# A nanobody on the helix and strands of an Actinomyces acetyltransferase

The surface this nanobody covers pairs a helix with the exposed edge of a β-sheet, mixing greasy side chains with acidic ones. It belongs to a predicted acetyltransferase from Actinomyces, possibly just one domain of it. All structures and binding outcomes here are computed, and none is measured.

Target: MFADMDGTSTEHLREATAAWVEAALASAEHRIVVVEVDGDVVSCAMARLEHGAPAPSCPSGTSAVIFTVVTRRHARGRGYARRCLEALLEWAADRADRADLQASDQGASLYASLGFAPAAYRSMRRPLDG

Starting nanobody: QVQLQESGGGLVQAGGSLRLSCAASGTTFRILLMGWYRQAPGKEREFVAAIVGRSLTVYADSVKGRFTISRDNAKNTVYLQMNSLKPEDTAVYYCAVGLKDRGGVLSDPYWGQGTQVTVSS

In silico complex, binder last:
């Protein structure tokens, strides 16, 4: 979910923090960037490396998947999500051939301004019952 | 290099309380995240609680309502107040800290050596 998730931003920051600590135990292939204002976290973005088969769009098979971009409602419109994403992309540049995300409508212009374009293939999902 | 010193572990009867401390030193970077993990014999290390920045706290479901995390930024020290302790809380408790650089990037955790907590029935 992108930076405009009203009413849920603090909960997502808490979940992202817990996921970060758990992921660091599992591997060092995650990256978290935060913006603090007066000691409070107001924006966060997270990415992970994914390793797959080599392909023309990703010769190494390694991509950086950005799966969290969140900014507290009162802190939006100040470029904080952009700062987080720029830092993630800088980290990814030496480690992956491609960065991927799923864009909300609200985030699409920000992502386009950072060089993201629609993927060549549609994303499709099938729920698996537990 | 960050140095972490845990203290406050020990043996306690079920229903009792302990307070863990972890003091961090040896860094000029912002200590953004301070937290606690635990590992019981034969099990994987599991998340207990963390505090991020000034006041953003996160708890594992198994400890929520019984444990309280806090930090003293002047001393770079995190505390875990553990109340209503149960035998299943028995574990080695590890302090973890995450540093933030000027670009906002969170480091991998630095780990303490651990402190034993034993809760007898």
């Amino acid at each position: 979910m992108f930076a405009d998730m009203d009413g849920t931003s603090t909960e997502h920051l808490r979940e992202a923090t817990a996921a970060w600590v758990e992921a660091a135990l599992a591997s060092a292939e995650h990256r978290i960037v935060v913006v603090e204002v007066d000691g409070d976290v107001v924006s966060c973005a997270m990415a992970r490396l994914e390793h797959g088969a080599p392909a023309p769009s990703c010769p190494s098979g390694t991509s950086a998947v950005i799966f969290t971009v969140v900014t507290r409602r009162h802190a939006r419109g100040r470029g904080y999500a952009r700062r987080c994403l720029e830092a993630l992309l800088e980290w990814a540049a030496d480690r992956a051939d491609r960065a991927d995300l799923q864009a909300s409508d609200q985030g699409a212009s920000l992502y386009a301004s950072l060089g993201f374009a629609p993927a060549a293939y549609r994303s499709m999902r099938r729920p698996l019952d537990g | 290099q960050v140095q972490l010193q845990e203290s406050g572990g020990g043996l306690v009867q079920a229903g009792g309380s302990l307070r863990l401390s972890c003091a961090a030193s040896g860094t000029t970077f912002r200590i953004l995240l301070m937290g606690w993990y635990r590992q019981a014999p034969g099990k994987e290390r599991e998340f207990v609680a963390a505090i991020v920045g000034r006041s953003l706290t996160v708890y594992a479901d198994s400890v929520k309502g019984r444990f309280t995390i806090s930090r003293d930024n002047a001393k770079n020290t995190v505390y875990l107040q553990m109340n209503s302790l149960k035998p299943e809380d028995t574990a080695v408790y590890y302090c973890a800290v995450g540093l933030k650089d000027r670009g906002g990037v969170l480091s991998d955790p630095y780990w303490g050596q651990g402190t034993q907590v034993t809760v007898s029935s």

Numbering runs sequentially along each chain, with no antibody scheme. At the start, the binder's CDR3 pairs with the target strand at Ile32 and Val34, while CDR1 and CDR3 both reach Glu36. CDR2 meets the turn from Asp38 to Asp40, and framework residues cover the helix around Val21 and Leu25. Each candidate is made from the running best and compared with it.

## The strand around Val34 and Glu36

The short version for K100H, in CDR3: predicted binding is worse. The binder's Lys100 lies against the target's Val34 and Glu36 and forms a salt bridge with the latter. Histidine keeps the packing but offers only a hydrogen bond. It is shorter and mostly neutral, which probably makes it a poorer partner for a carboxylate. Lysine stays.

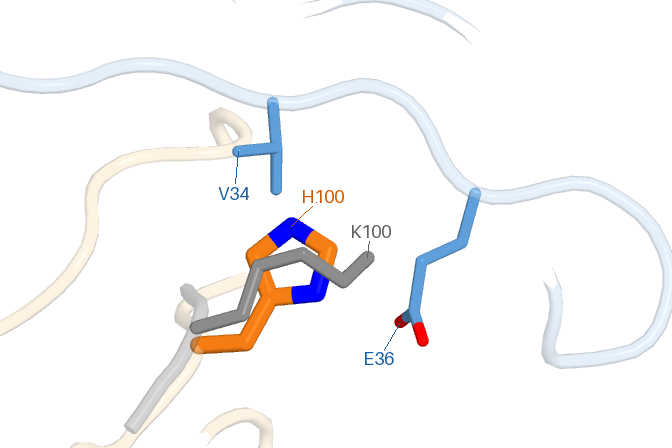
K100H beside the target's Val34 and Glu36, with the old side chain gray, the new one orange and target residues blue. Each close-up shows one of several predicted models, with close polar atoms joined by dashes; only those that persist from model to model count as bonds in the text.

The candidate with L32W in CDR1 and S55Y in CDR2 seems, by prediction, to bind much less strongly than the running best. The binder's Leu32 rests on the target's Val34 and Glu36, while Ser55 only grazes Asp40. With the two aromatics, no reliable bound arrangement emerges. Crowding is plausible, but neither edit can be singled out, and both are dropped.

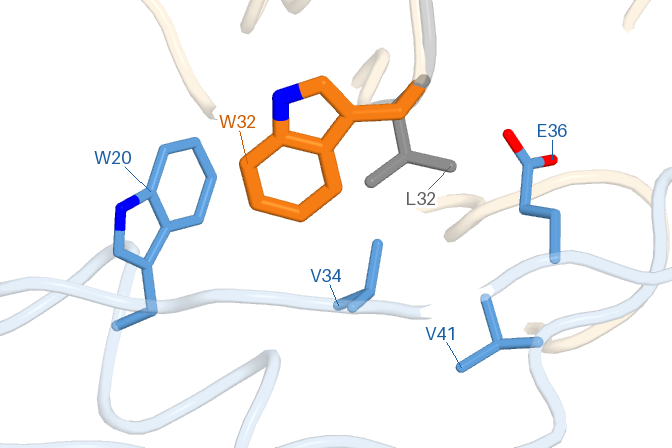
L32W laid onto the earlier design's pose, near the target's Trp20, Val34, Glu36 and Val41.

Three CDR3 edits, G103N, G104Y and L106F, are expected to leave the binder far less able to bind. In the running best, Gly103 brushes the target's Val33 and Ala87. The binder's Gly104 and Leu106 make backbone hydrogen bonds with Val34 and Ile32 respectively, and Leu106 also packs against Trp20 and Ile32. The candidate cannot be placed with confidence, perhaps because so much added bulk disturbs the strand pairing. It is set aside.

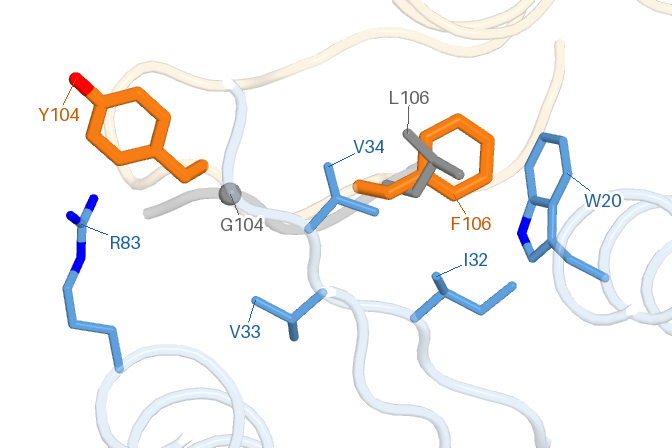
G104Y and L106F overlaid on the earlier design's pose, with the target's Trp20, Ile32, Val33, Val34 and Arg83.

G98A, also in CDR3, versus the running best: the predicted advantage goes to the variant. Gly98 skims the target's Trp20, and alanine makes no consistent contact at all. Elsewhere, the binder's Arg30 gains packing on Glu36, Phe47 gains Glu22, and Val58 moves from Arg14 to Ala18, while Val52 loses Thr17 and Pro109 loses Trp20. These trades don't clearly explain the gain, though alanine may steady the base of the loop. G98A is carried forward.

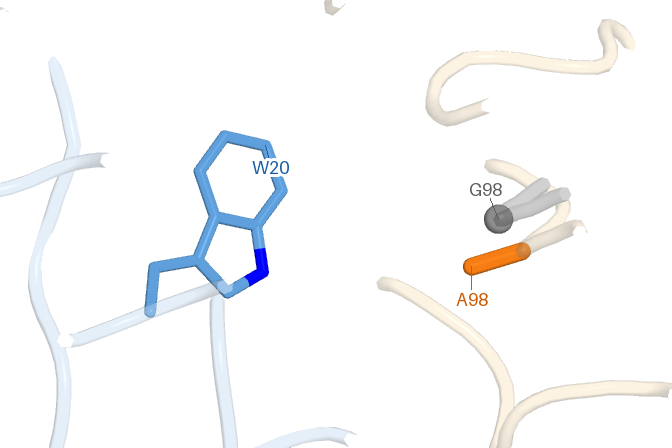
G98A and the target's Trp20.

## The three loops along the sheet edge

For the candidate with L32F, R54S and G104S, one edit in each CDR, modelled binding deteriorates sharply. The binder's Leu32 now sits against the target's Trp20, Val34 and Glu36. Arg54 holds Gly39 and makes a salt bridge with Asp40, and Gly104 pairs with Val34. With all three anchors altered, the complex has no dependable pose and the cause can't be isolated. None of the edits is kept.

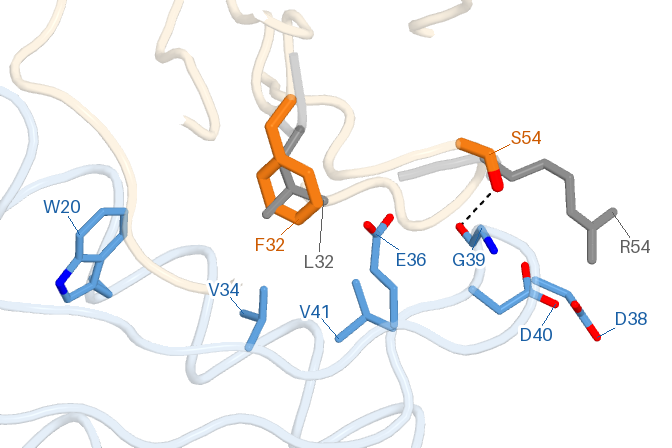
L32F and R54S among the target's Trp20, Val34, Glu36, Asp38, Gly39, Asp40 and Val41.

If the binder takes on R30Q in CDR1 with G104Q and D108E in CDR3, its engagement is predicted to be badly impaired. Arg30's salt bridge with the target's Glu36 disappears, and glutamine finds no lasting replacement. Gln104 keeps the backbone bond to Val34, adding packing on Val35 and a hydrogen bond to the Glu36 backbone, while position 108 remains peripheral. The binder's Lys100 and Leu106 also lose some packing on the strand. Weaker anchoring at Glu36 may outweigh the new contacts, and the candidate is dropped.

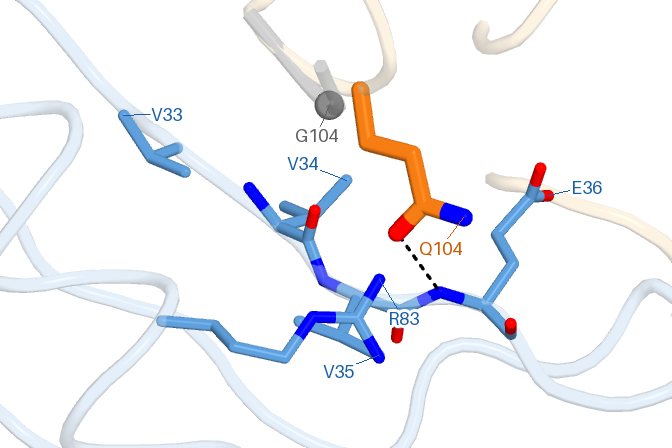
G104Q alongside the target's Val33, Val34, Val35, Glu36 and Arg83.

The short version for G53H, in CDR2: likely much worse binding. The binder's Gly53 makes only glancing contact with the target's Glu36 and Gly39, yet histidine here leaves no convincing pose. The loop may have no room for a ring, or may need backbone angles that favor glycine. Gly53 remains.

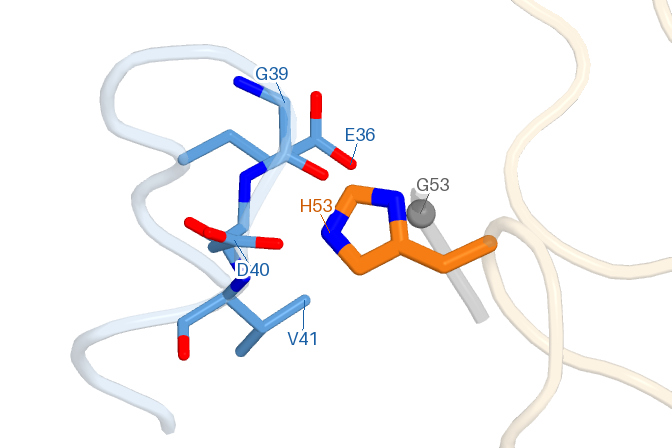
G53H near the target's Glu36, Gly39, Asp40 and Val41.

## The helices and the CDR2 side

It seems from the modelled complex that L33I in CDR1, with A96W and G103R in CDR3, binds far more strongly than the running best. Ala96 has no steady contact, whereas tryptophan reaches the target's Glu22. Gly103 merely brushes Val33, whereas arginine forms a salt bridge with Glu90 on another helix. Ile33 gives up leucine's packing on Trp20 for faint contacts nearby.

The whole binder shifts, too: its Tyr37 leaves Val21 and Leu25 for Glu22, Phe47 moves from Val21 to Ala18, and Val58 regains Arg14. The broad ring and new charge pair could both help, but the three edits share the credit and go forward together.

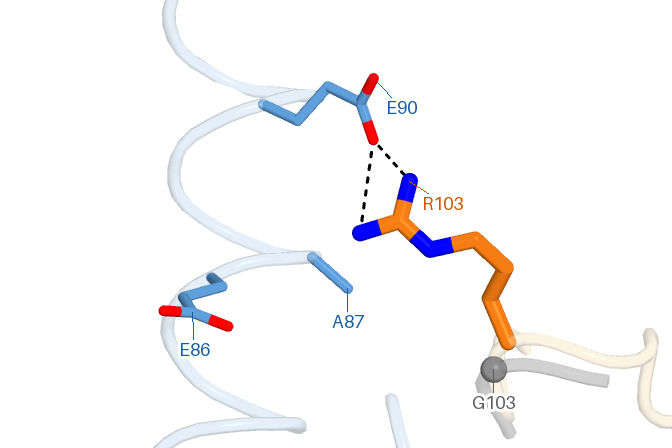
G103R with the target's Glu86, Ala87 and Glu90.

R30A, V58K and V105I, spread across the three CDRs, are expected to leave the binder much less able to bind. Ala30 cannot replace arginine's salt bridge with the target's Glu36. Lys58 keeps valine's contact with Ala18 but trades Arg14 for Thr17, and Ile105 packs on Arg31 as valine does. The pose moves, returning the framework toward Val21 and Leu25. The lost bridge is one suspect, and placing lysine near the positive Arg14 is another. All three edits are discarded.

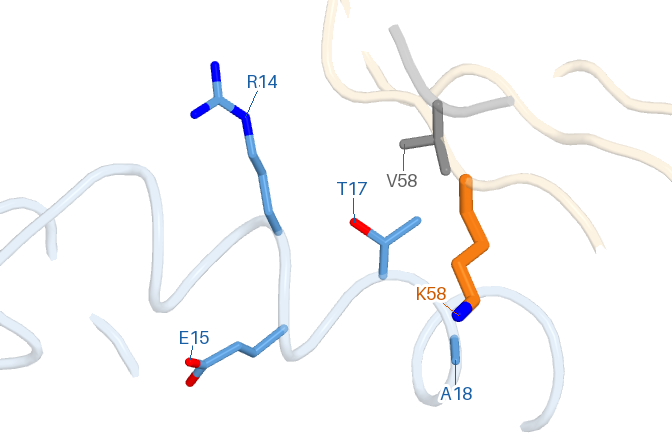
V58K beside the target's Arg14, Glu15, Thr17 and Ala18.

G53A, in CDR2, versus the running best: a large predicted advantage to the running best. Alanine grazes the target's Glu36 and Gly39 much as glycine does, and also Val41. However, the binder's neighboring Arg54 loses its packing on Gly39, and Trp111 loses Glu22. Since both a methyl group and a histidine ring fare badly, this position probably needs glycine's tiny size or backbone freedom. Glycine stays.

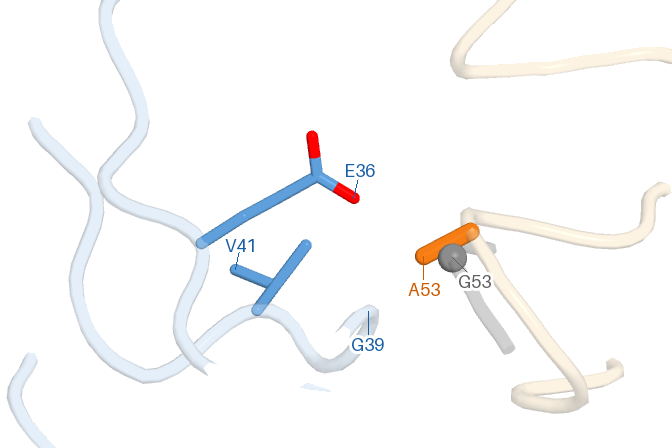
G53A next to the target's Glu36, Gly39 and Val41.

For the CDR2 pair R54S and L56I, computed binding declines. Ser54 still hydrogen-bonds with the target's Gly39 and Asp40, but lacks arginine's salt bridge with Asp40, its bond to the Asp38 backbone and its packing on Gly39. Leu56 has no consistent contact in this pose, and isoleucine only just reaches Met1 and Arg72. Losing a long, positive side chain at an acidic turn is the likelier cause, though it isn't tested alone. Neither edit is adopted.

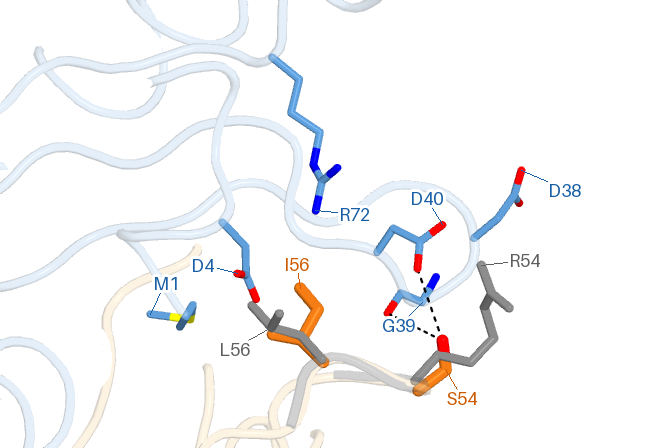
R54S and L56I with the target's Met1, Asp4, Asp38, Gly39, Asp40 and Arg72.

## Glu36 and the rim of the site

If the current running best takes on K100H, its engagement will likely be severely impaired. As before, a hydrogen bond replaces the salt bridge with the target's Glu36, and now the packing on Glu36 goes too. The binder shifts, its Phe47 losing Ala18 and its Asp61 losing hydrogen bonds to His12 and Glu15. Lys100, which may help hold the whole pose in place, is retained.

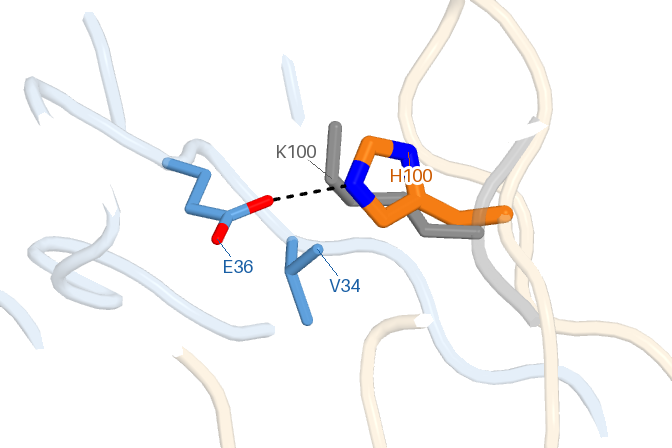
K100H against the target's Val34 and Glu36.

The short version for R30K, L56D and V105F, one in each CDR: likely no real change in binding. Lys30 preserves arginine's salt bridge with the target's Glu36. Asp56 forms a new one with Arg72, and Phe105 extends valine's contact with Arg31 to Val33, Ala87 and Trp91. The added contacts don't explain the tie, although the cost of stripping water from charged groups could offset them. The running best stands.

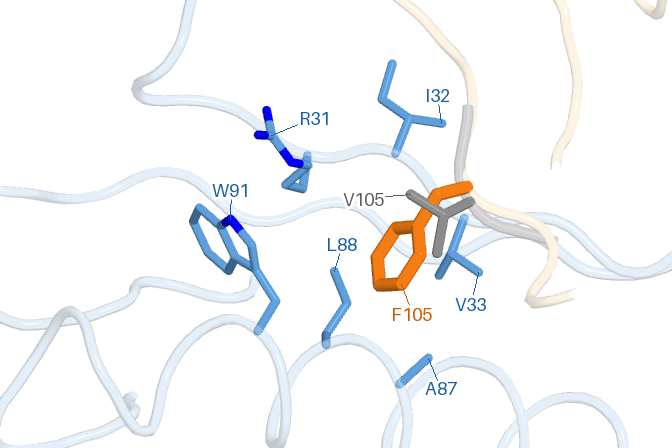
V105F among the target's Arg31, Ile32, Val33, Ala87, Leu88 and Trp91.

The K100L candidate, edited in CDR3, is predicted to bind much less strongly than the running best. Leucine hardly reaches the target's Val34 and Glu36, losing both lysine's packing and its salt bridge. Together with the histidine results, this suggests that the position needs length and positive charge. The edit is dropped.

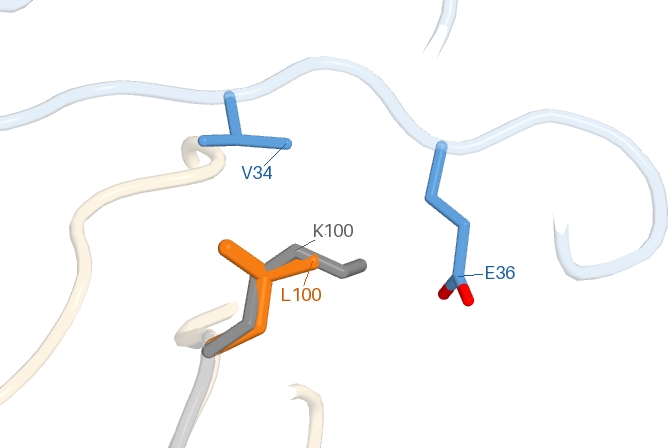
K100L near the target's Val34 and Glu36.

The CDR2 edits V52I and L56Y are expected to leave the binder better able to bind. Ile52 packs on the target's Met1, as valine does. Where Leu56 has no stable partner, tyrosine lies against Met1 and Asp4 and hydrogen-bonds with Asp4 and Arg14. A ring tipped with a hydroxyl suits this mixed greasy and charged patch, so tyrosine plausibly contributes more, though the two are not separated. Both are kept.

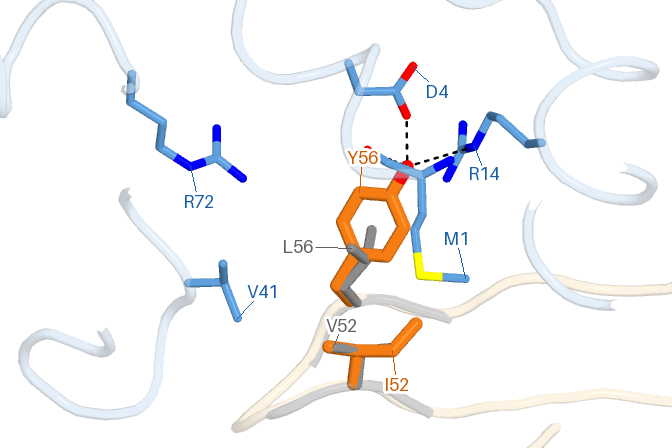
L56Y and V52I with the target's Met1, Asp4, Arg14, Val41 and Arg72.

## The whole interface

The best design overall carries L33I, V52I, L56Y, A96W, G98A and G103R. It is predicted to bind far better than the starting nanobody, with a confidently modelled interface.

Final nanobody: QVQLQESGGGLVQAGGSLRLSCAASGTTFRILIMGWYRQAPGKEREFVAAIIGRSYTVYADSVKGRFTISRDNAKNTVYLQMNSLKPEDTAVYYCWVALKDRRGVLSDPYWGQGTQVTVSS

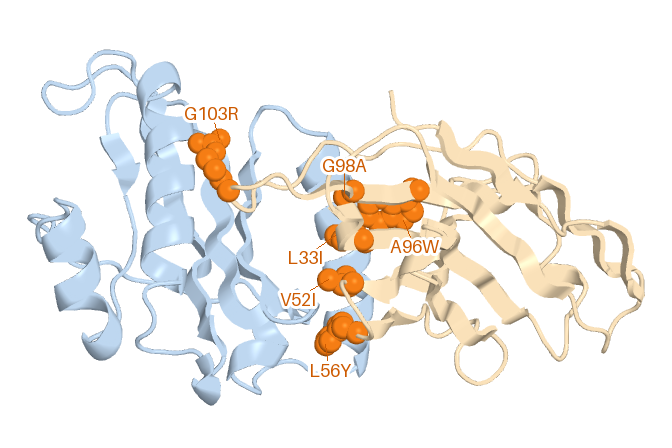
The final complex, with the target pale blue, the binder pale orange and side chains that differ from the start as orange spheres.

## What this target wants

The predictions favor long, positive side chains facing the target's acids. The clearest case is the binder's Lys100 at Glu36, joined by arginine or possibly lysine at position 30. Arg54 at Asp40 and Arg103 at Glu90 fit the same pattern, with evidence only from combined edits.

Along the strand, the favored design keeps the backbone pairing of the binder's Gly104 and Leu106, with Leu32 resting on Val34 and Glu36. On the helix, its Tyr37, Trp96 and Trp111 gather around Glu22, while Phe47 and Val58 cover Ala18. Tyr56 links Met1, Asp4 and Arg14, and alanine is preferred to glycine at 98.

The predictions argue most directly against replacing the binder's Gly53 or Lys100. Aromatics at 32, any side chain at 104 and uncharged residues at 30 or 54 also appear only in candidates with worse predicted binding, though always alongside other edits.